Editing a nanobody against a DUF1491 family protein

An arginine on a strand of the target, a DUF1491 family protein from Rhodobacterales, sits between glutamates from two different loops of the binder, a nanobody. Every structure and binding outcome here is computed, not measured.

Target sequence: MNVRITTEFWISAYRKRLQLLEIPAFVVKKGDDTAGSILIKLNRLDGNAELFHRTLNENFDREWTLFSAASETEIDNTITQQLKFDADLWVLEVEDKNGRHLLDDKSLNA

Starting binder: DVQLVESGGGLVQAGGSLRLSCAASGFTFRSYIMYWGRQAPGKGREWVSGIEKLFGTTAYASSVKGRFTISRDNAKNTLYLQMNNLKPEDTALYYCVKEREPPEFLLSRDEALFYWGQGTQVTVSS

Here is the predicted structure of the unmutated complex.
Amino acid sequence: MNVRITTEFWISAYRKRLQLLEIPAFVVKKGDDTAGSILIKLNRLDGNAELFHRTLNENFDREWTLFSAASETEIDNTITQQLKFDADLWVLEVEDKNGRHLLDDKSLNA
Amino acid sequence: DVQLVESGGGLVQAGGSLRLSCAASGFTFRSYIMYWGRQAPGKGREWVSGIEKLFGTTAYASSVKGRFTISRDNAKNTLYLQMNNLKPEDTALYYCVKEREPPEFLLSRDEALFYWGQGTQVTVSS
Repeated sequence: MNVRITTEFWISAYRKRLQLLEIPAFVVKKGDDTAGSILIKLNRLDGNAELFHRTLNENFDREWTLFSAASETEIDNTITQQLKFDADLWVLEVEDKNGRHLLDDKSLNA
Repeated sequence: DVQLVESGGGLVQAGGSLRLSCAASGFTFRSYIMYWGRQAPGKGREWVSGIEKLFGTTAYASSVKGRFTISRDNAKNTLYLQMNNLKPEDTALYYCVKEREPPEFLLSRDEALFYWGQGTQVTVSS
């Protein structure tokens, strides 16, 4: 099945799903609408954060994976370094003390 | 025009090593996920390795994991595959592969959605 969606469309759908559960989510950096990469920062609201990105698995399908879990300051430094070299990068911040990022939903991985 | 030119193939004995290179032009190299694919005699094409554009994270087919290393040099627009501990079953035509025009969320791996180079032959003798 050849289904293509743009980065902007995916982000819109993701934010709507978070909104339905009343989980705050913010576009920290707008990237390229068509093919921009995405970093998702999950802010635990306790000084710690988790950074998620998409990676290829052994079947060469892309899935959301945890890149790093660290202090929010350390996560922000990682994001800042990536933004220096990739103007097309999207960065979203999701705020939930219980860690509900919704990236484990299989419909988002398809 | 997109061009992917592989080099570094050859004849090597089992247990040996080779390093493949792919010179890329005609697109903004750093903005694309890049892959190595291969086609063994009498078999279909298979994915060997991929490297992400973000953080440079990598993926490998189980048959090559631990023996092959993909890397990229964005300043030189070059993709590499270091192949160690080569086995006769690694004998194949190896291709540099680029996504054609990716939306970030490509839901299939139809070959029409990728550019494949001409390939470089790797032959591993026992």

Numbering runs sequentially along each chain, without an antibody scheme. That arginine is target Arg62, and its partners are the binder's Glu52 in CDR2 and Glu104 in CDR3. Target residues are always labelled as such, and all others are the binder's. Each variant is compared with the working design, the best so far, which changes only where stated.

Is it true, as a colleague thinks, that Ala112→Ser weakens binding? Prediction: no, it binds more strongly. Neither side chain at this CDR3 position keeps a steady contact with the target, so the contacts do not explain the gain. Ser112 enters the working design.

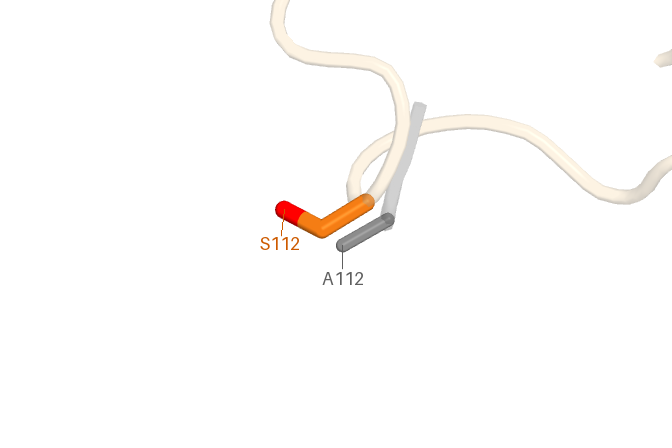
Ala112→Ser, with no target residue near enough to draw; in close-ups the old side chain is gray, the new one orange and target residues blue. Dashes in these pictures mark polar contacts in a single prediction; the text goes by what most predictions agree on, which may be fewer bonds.

Would Leu106→Met in CDR3 count as affinity maturation? Prediction: no, affinity stays about flat. Leucine only grazes target Val3, and methionine finds no steady partner, so there seems little to lose.

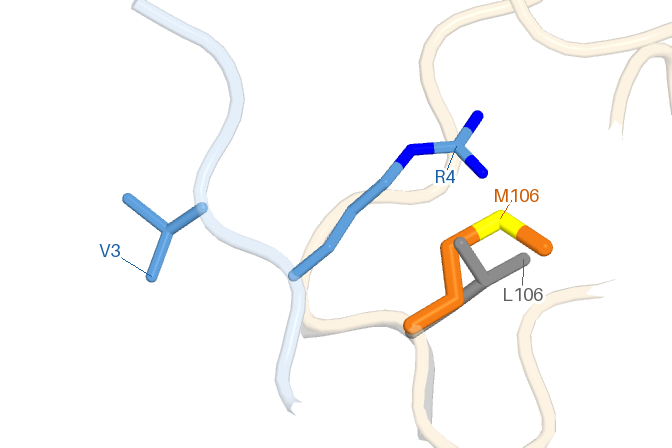
Leu106→Met beside target Val3 and Arg4.

Is the Ala59→Val variant a poorer binder than the working design? Prediction: yes, a poorer one. This CDR2 alanine rests against target Leu56 and Phe60. Valine keeps both and also reaches target Asn57, but its branched side chain may crowd an already snug spot.

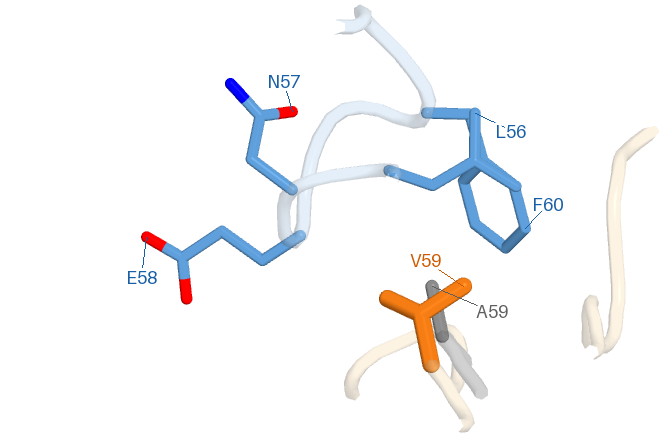
Ala59→Val with target Leu56, Asn57, Glu58 and Phe60.

Is binding better after Ser108→Tyr in CDR3, or not? Prediction: it is worse. Serine only brushes target Val3, whereas tyrosine lies against target Arg4 and forms a backbone hydrogen bond with it. However, the binder shifts, breaking the salt bridges from Glu52 to target Arg62 and from Glu104 to target Arg54. Those losses probably outweigh the new contacts.

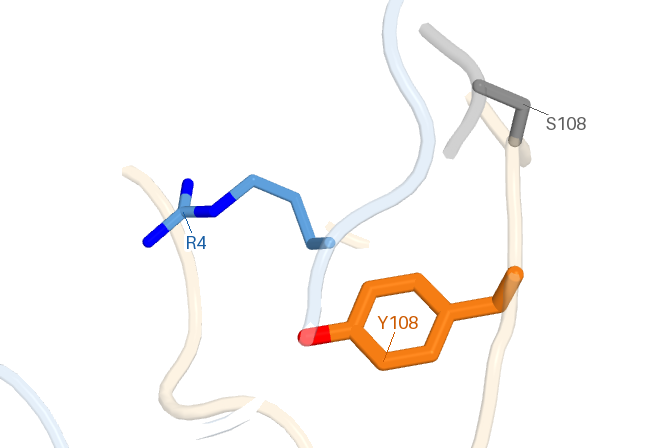
Ser108→Tyr by target Arg4, with the old binder laid onto the new pose.

Should we expect Arg109→Tyr in CDR3 to boost binding? Prediction: no, expect a decline. Arginine lies against target Phe60 and hydrogen-bonds to its backbone. Tyrosine touches target Val3 instead, and Glu104 loses its salt bridge to target Arg54. Leaving that phenylalanine may be part of the cost.

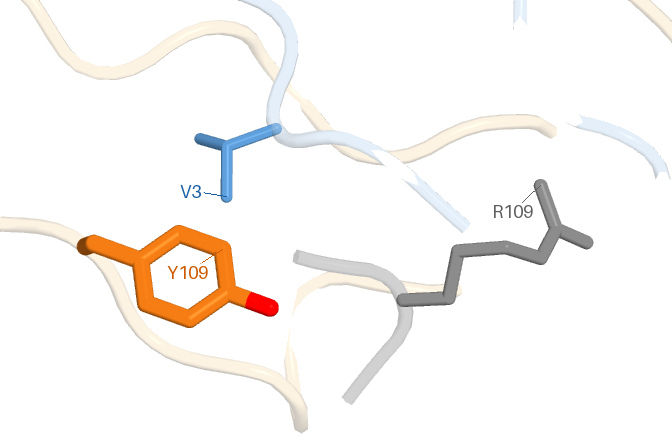
Arg109→Tyr by target Val3, with the old binder laid onto the new pose.

A colleague thinks Glu52→Tyr binds more poorly than the working design. Is that so? Prediction: yes, far more poorly. Glutamate hydrogen-bonds to the backbone of target Leu56 and pairs with target Arg62. The uncharged ring keeps neither bond and simply leans on target Arg54 and Thr55. Glu99 picks up the arginine, but apparently cannot replace a well-placed carboxylate in CDR2.

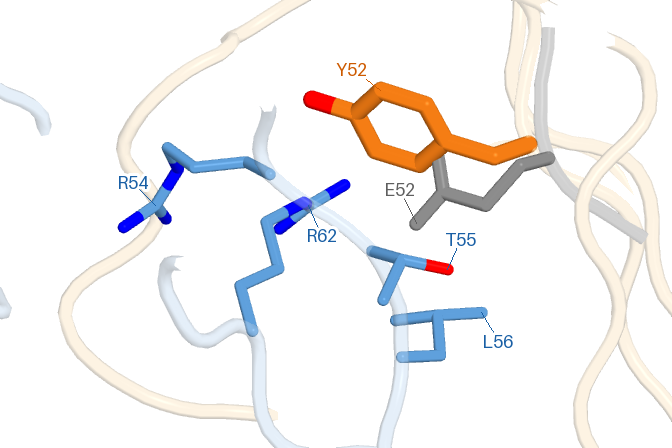
Glu52→Tyr among target Arg54, Thr55, Leu56 and Arg62.

Would Phe55→Leu with Glu104→Gly mature affinity? Prediction: no, it erodes affinity badly. In CDR2, Phe55 fills a pocket lined by target Leu39, His53, Phe67, Thr78 and Gln82, and the smaller leucine no longer reaches target Leu39 or Thr78. In CDR3, glycine gives up the glutamate's salt bridges and hydrogen bonds to target Arg54 and Arg62. Either loss could be responsible.

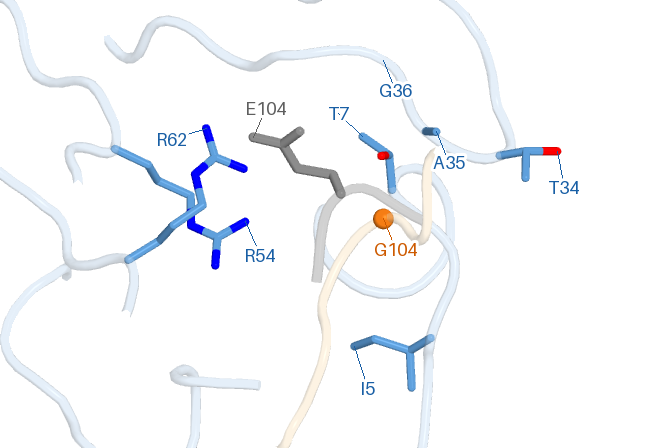
Glu104→Gly near target Ala35, Arg54 and Arg62.

Is a variant with Leu54→Phe, Pro102→Ile and Pro103→Met a poorer binder? Prediction: yes, much poorer. In CDR2, Phe54 trades target Leu39 for target Asp86. In CDR3, Ile102 moves from target Ala35 to target Arg4 and Ile5, and Met103 from target Arg4 to target Thr6. The binder shifts, and Glu52 loses both its polar bonds. Added bulk or a loop loosened by losing its prolines could be the cause.

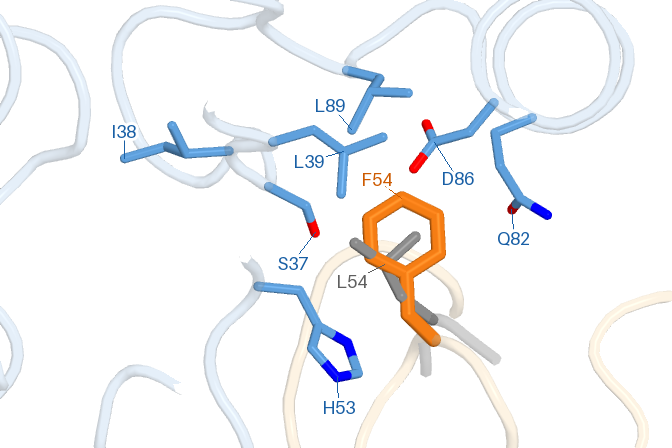
Leu54→Phe near target Ser37, Leu39, Asp86 and Leu89.

Is binding better after Ile33→Val, Phe55→Gly and Leu113→Ala, or not? Prediction: it is far worse. Beforehand, Ile33 in CDR1 touches target Leu56 and Arg62, Phe55 fills its pocket, and Leu113 in CDR3 skims target Val3 and Arg4. The variant cannot be placed reliably, so its contacts are unknown. Emptying the pocket is a plausible cause, though not an isolated one.

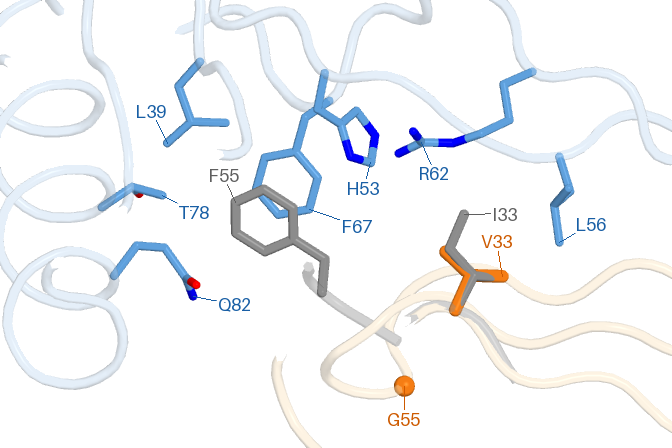
Phe55→Gly and Ile33→Val, laid onto the earlier pose, with target Leu39, His53, Leu56, Arg62 and Phe67.

Should we expect a boost from Ile33→Thr with Arg109→His? Prediction: no, expect little change. Threonine replaces nonpolar contact with a hydrogen bond to target Arg62. Histidine loses the hydrogen bond to target Phe60 but stays loosely beside it, unlike the earlier tyrosine. Gains and losses may cancel, and arginine does not appear indispensable here.

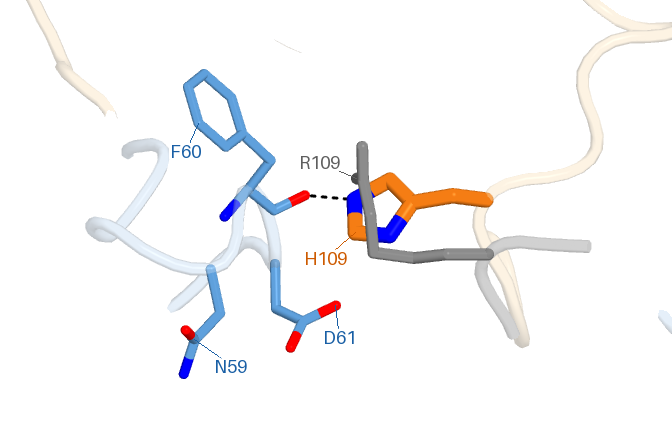
Arg109→His beside target Asn59, Phe60 and Asp61.

Is a colleague correct that Pro103→Ser with Leu106→Ile weakens binding? Prediction: no, the pair strengthens it. Serine keeps the proline's contact with target Arg4, isoleucine lightly touches target Val3 and Arg4, and framework Ala61 gains contact with target Phe60. CDR3 may settle more comfortably, but neither edit can be credited alone. Both join the working design.

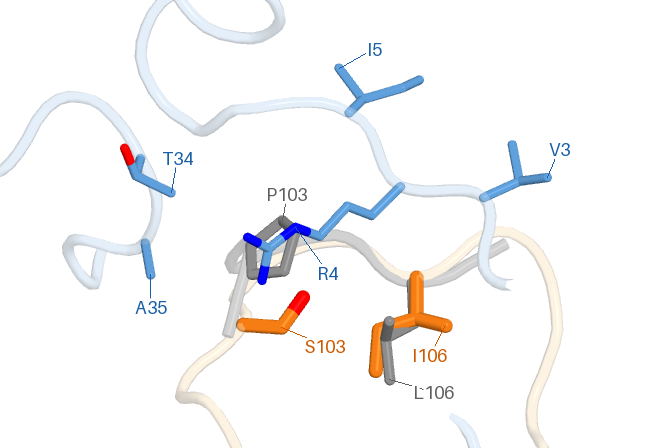
Pro103→Ser and Leu106→Ile near target Val3, Arg4, Ile5 and Ala35.

Would Ser103→Ala be an affinity-maturing edit? Prediction: no, affinity holds roughly level. Both small side chains rest on target Arg4, which suggests that the hydroxyl adds little.

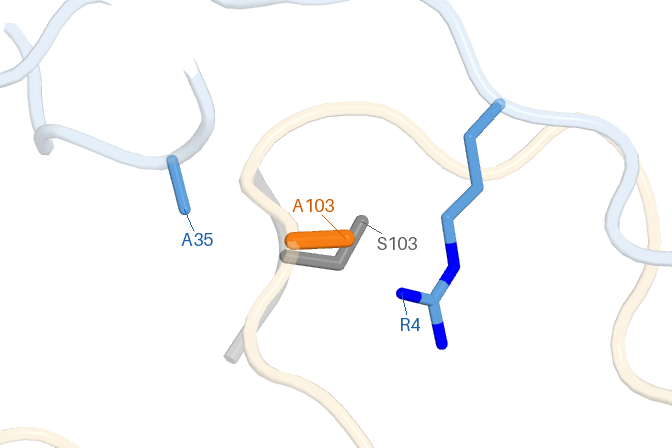
Ser103→Ala with target Arg4 and Ala35.

Does Arg100→Lys with Ser103→Ala make a poorer binder? Prediction: no, a roughly equivalent one. Ala103 again meets target Arg4, and neither basic residue at CDR3 position 100 has a lasting target contact. Since the alanine alone changes little, the lysine looks neutral too.

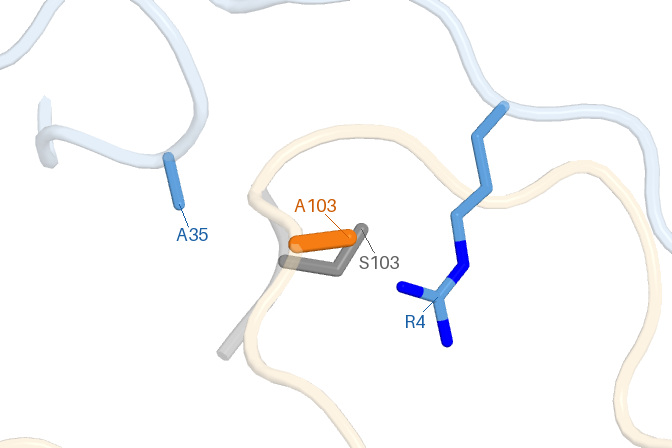
Ser103→Ala in the paired variant, with target Arg4 and Ala35.

Is binding better after Phe55→Pro and Asp110→Glu, or not? Prediction: it is much worse. Proline keeps none of the ring's pocket contacts, and Glu110 in CDR3 loses the aspartate's faint touch on target Asn2. The binder shifts, and Glu52 and Tyr35 lose their hydrogen bond and packing, respectively, with target Leu56. The vacated pocket seems the likelier cause, though the edits come together.

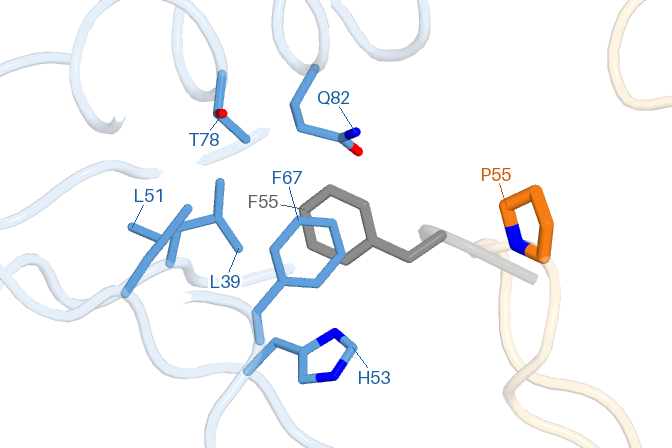
Phe55→Pro with target Leu39, His53, Phe67, Thr78 and Gln82.

Should we expect Ile106→Pro to improve binding? Prediction: no, expect a drop. Isoleucine's light touch on target Val3 and Arg4 gives way to contact with target Ile5. The binder moves, and CDR2 loses hydrogen bonds to target Leu56 and Ser37. Since leucine and methionine fare alike here, proline's restricted backbone may be the trouble.

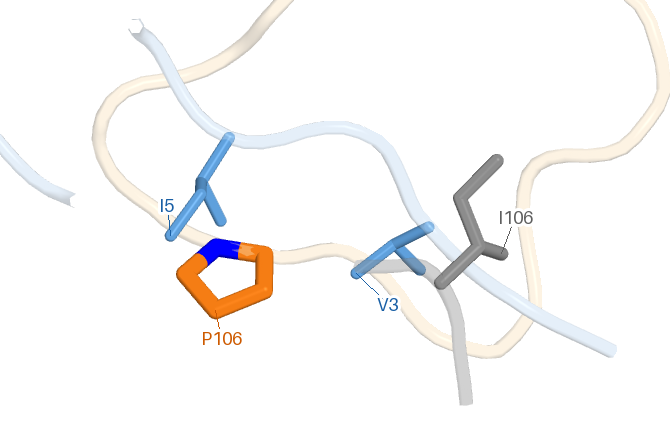
Ile106→Pro near target Val3 and Ile5, with the old binder laid onto the new pose.

A colleague suspects that Glu99→Leu, Arg100→Lys and Ile106→Leu together weaken binding. Do they? Prediction: no, binding is stronger. CDR3 positions 99 and 100 have no steady target contact before or after. The restored Leu106 sits more firmly on target Arg4, and Ser108 now rests against target Val3. An indirect effect on loop shape is possible, but no single edit is shown to be responsible. All three enter the working design.

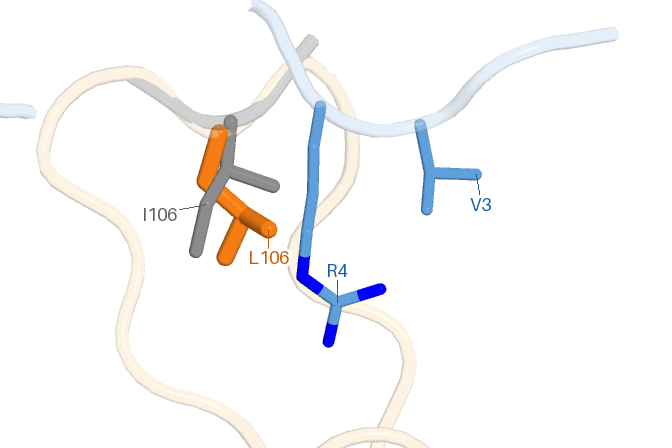
Ile106→Leu beside target Val3 and Arg4.

Would Gly50→Trp in CDR2 count as affinity maturation? Prediction: no, affinity falls steeply. Glycine only just reaches target Leu56 and Phe60. Tryptophan presses on both, adds target Asn57 and Glu58, and hydrogen-bonds to the backbone of target Leu56. Yet Ile33, Ala59 and Ala61 each lose a target contact, suggesting that the large ring wedges the surfaces apart.

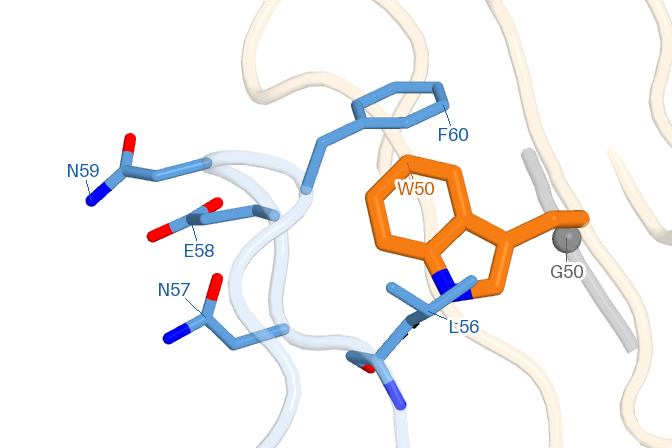
Gly50→Trp against target Leu56, Asn57, Glu58 and Phe60.

Is the Thr57→Asn variant a poorer binder? Prediction: no, a comparable one. Both small polar side chains sit against target Thr55, so this CDR2 position appears to tolerate the exchange.

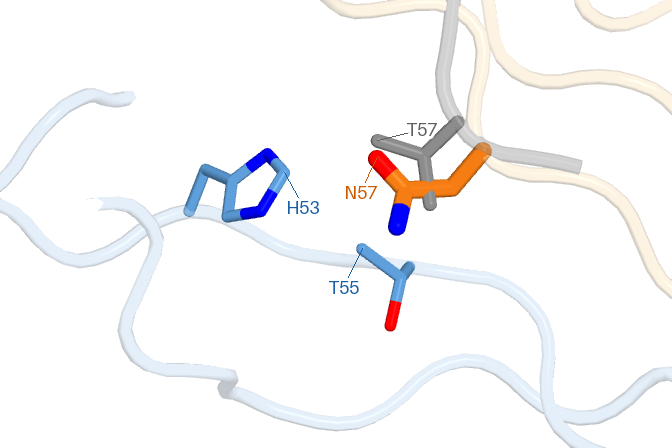
Thr57→Asn near target His53 and Thr55.

Is binding better after Phe55→Tyr with Thr57→Ala, or not? Prediction: it is far worse. Alanine keeps the contact with target Thr55, but tyrosine leaves the pocket for target Phe85, and Leu54 loses target Ser37, Leu39 and Leu89. The pocket may have no room for a hydroxyl, although neither edit is tested alone.

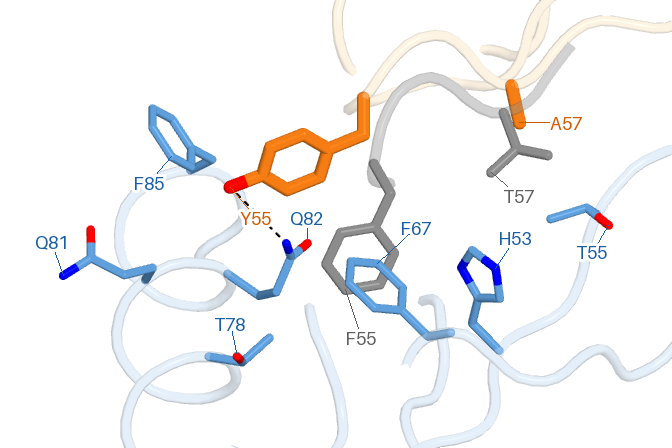
Phe55→Tyr and Thr57→Ala with target His53, Thr55, Phe67 and Phe85.

The best design overall carries Glu99→Leu, Arg100→Lys, Pro103→Ser and Ala112→Ser, with position 106 back to leucine. It is predicted to bind far better than the start, with a confidently modelled interface.

Final binder: DVQLVESGGGLVQAGGSLRLSCAASGFTFRSYIMYWGRQAPGKGREWVSGIEKLFGTTAYASSVKGRFTISRDNAKNTLYLQMNNLKPEDTALYYCVKLKEPSEFLLSRDESLFYWGQGTQVTVSS

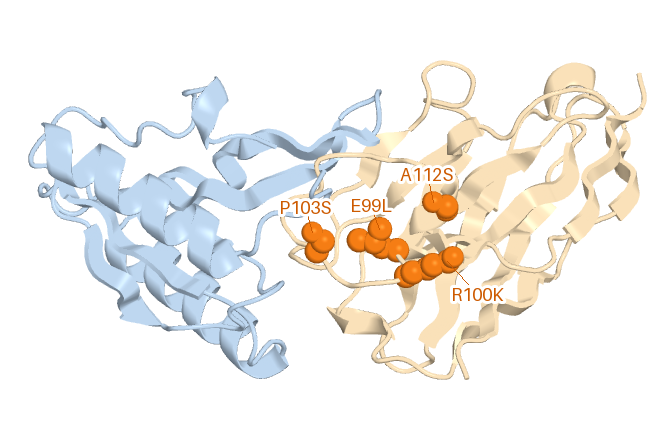
The final complex, target pale blue and binder pale orange, with side chains that differ from the start as orange spheres.

For this target, the predictions favor phenylalanine at binder position 55, in the pocket around target Leu39, His53 and Phe67, with leucine beside it at 54. Every variant replacing either fares far worse, though always with other edits present. They also favor glutamate at 52 and, less directly, at 104, both facing target Arg62. Phe105, against target Ile5 and Trp10, Leu107, bonded to the backbone of target Val3, and Tyr35 and Trp47, on target Phe60, support the modelled interface but are never varied.

Near target Leu56 and Phe60, the predictions favor small residues at 50 and 59, and disfavor tyrosine at 109. They also disfavor proline at 106 and tyrosine at 108, both of which shift the binder. The predicted gains all come from CDR3 edits that touch the target modestly or not at all, while bulky additions that disturb existing contacts are best avoided.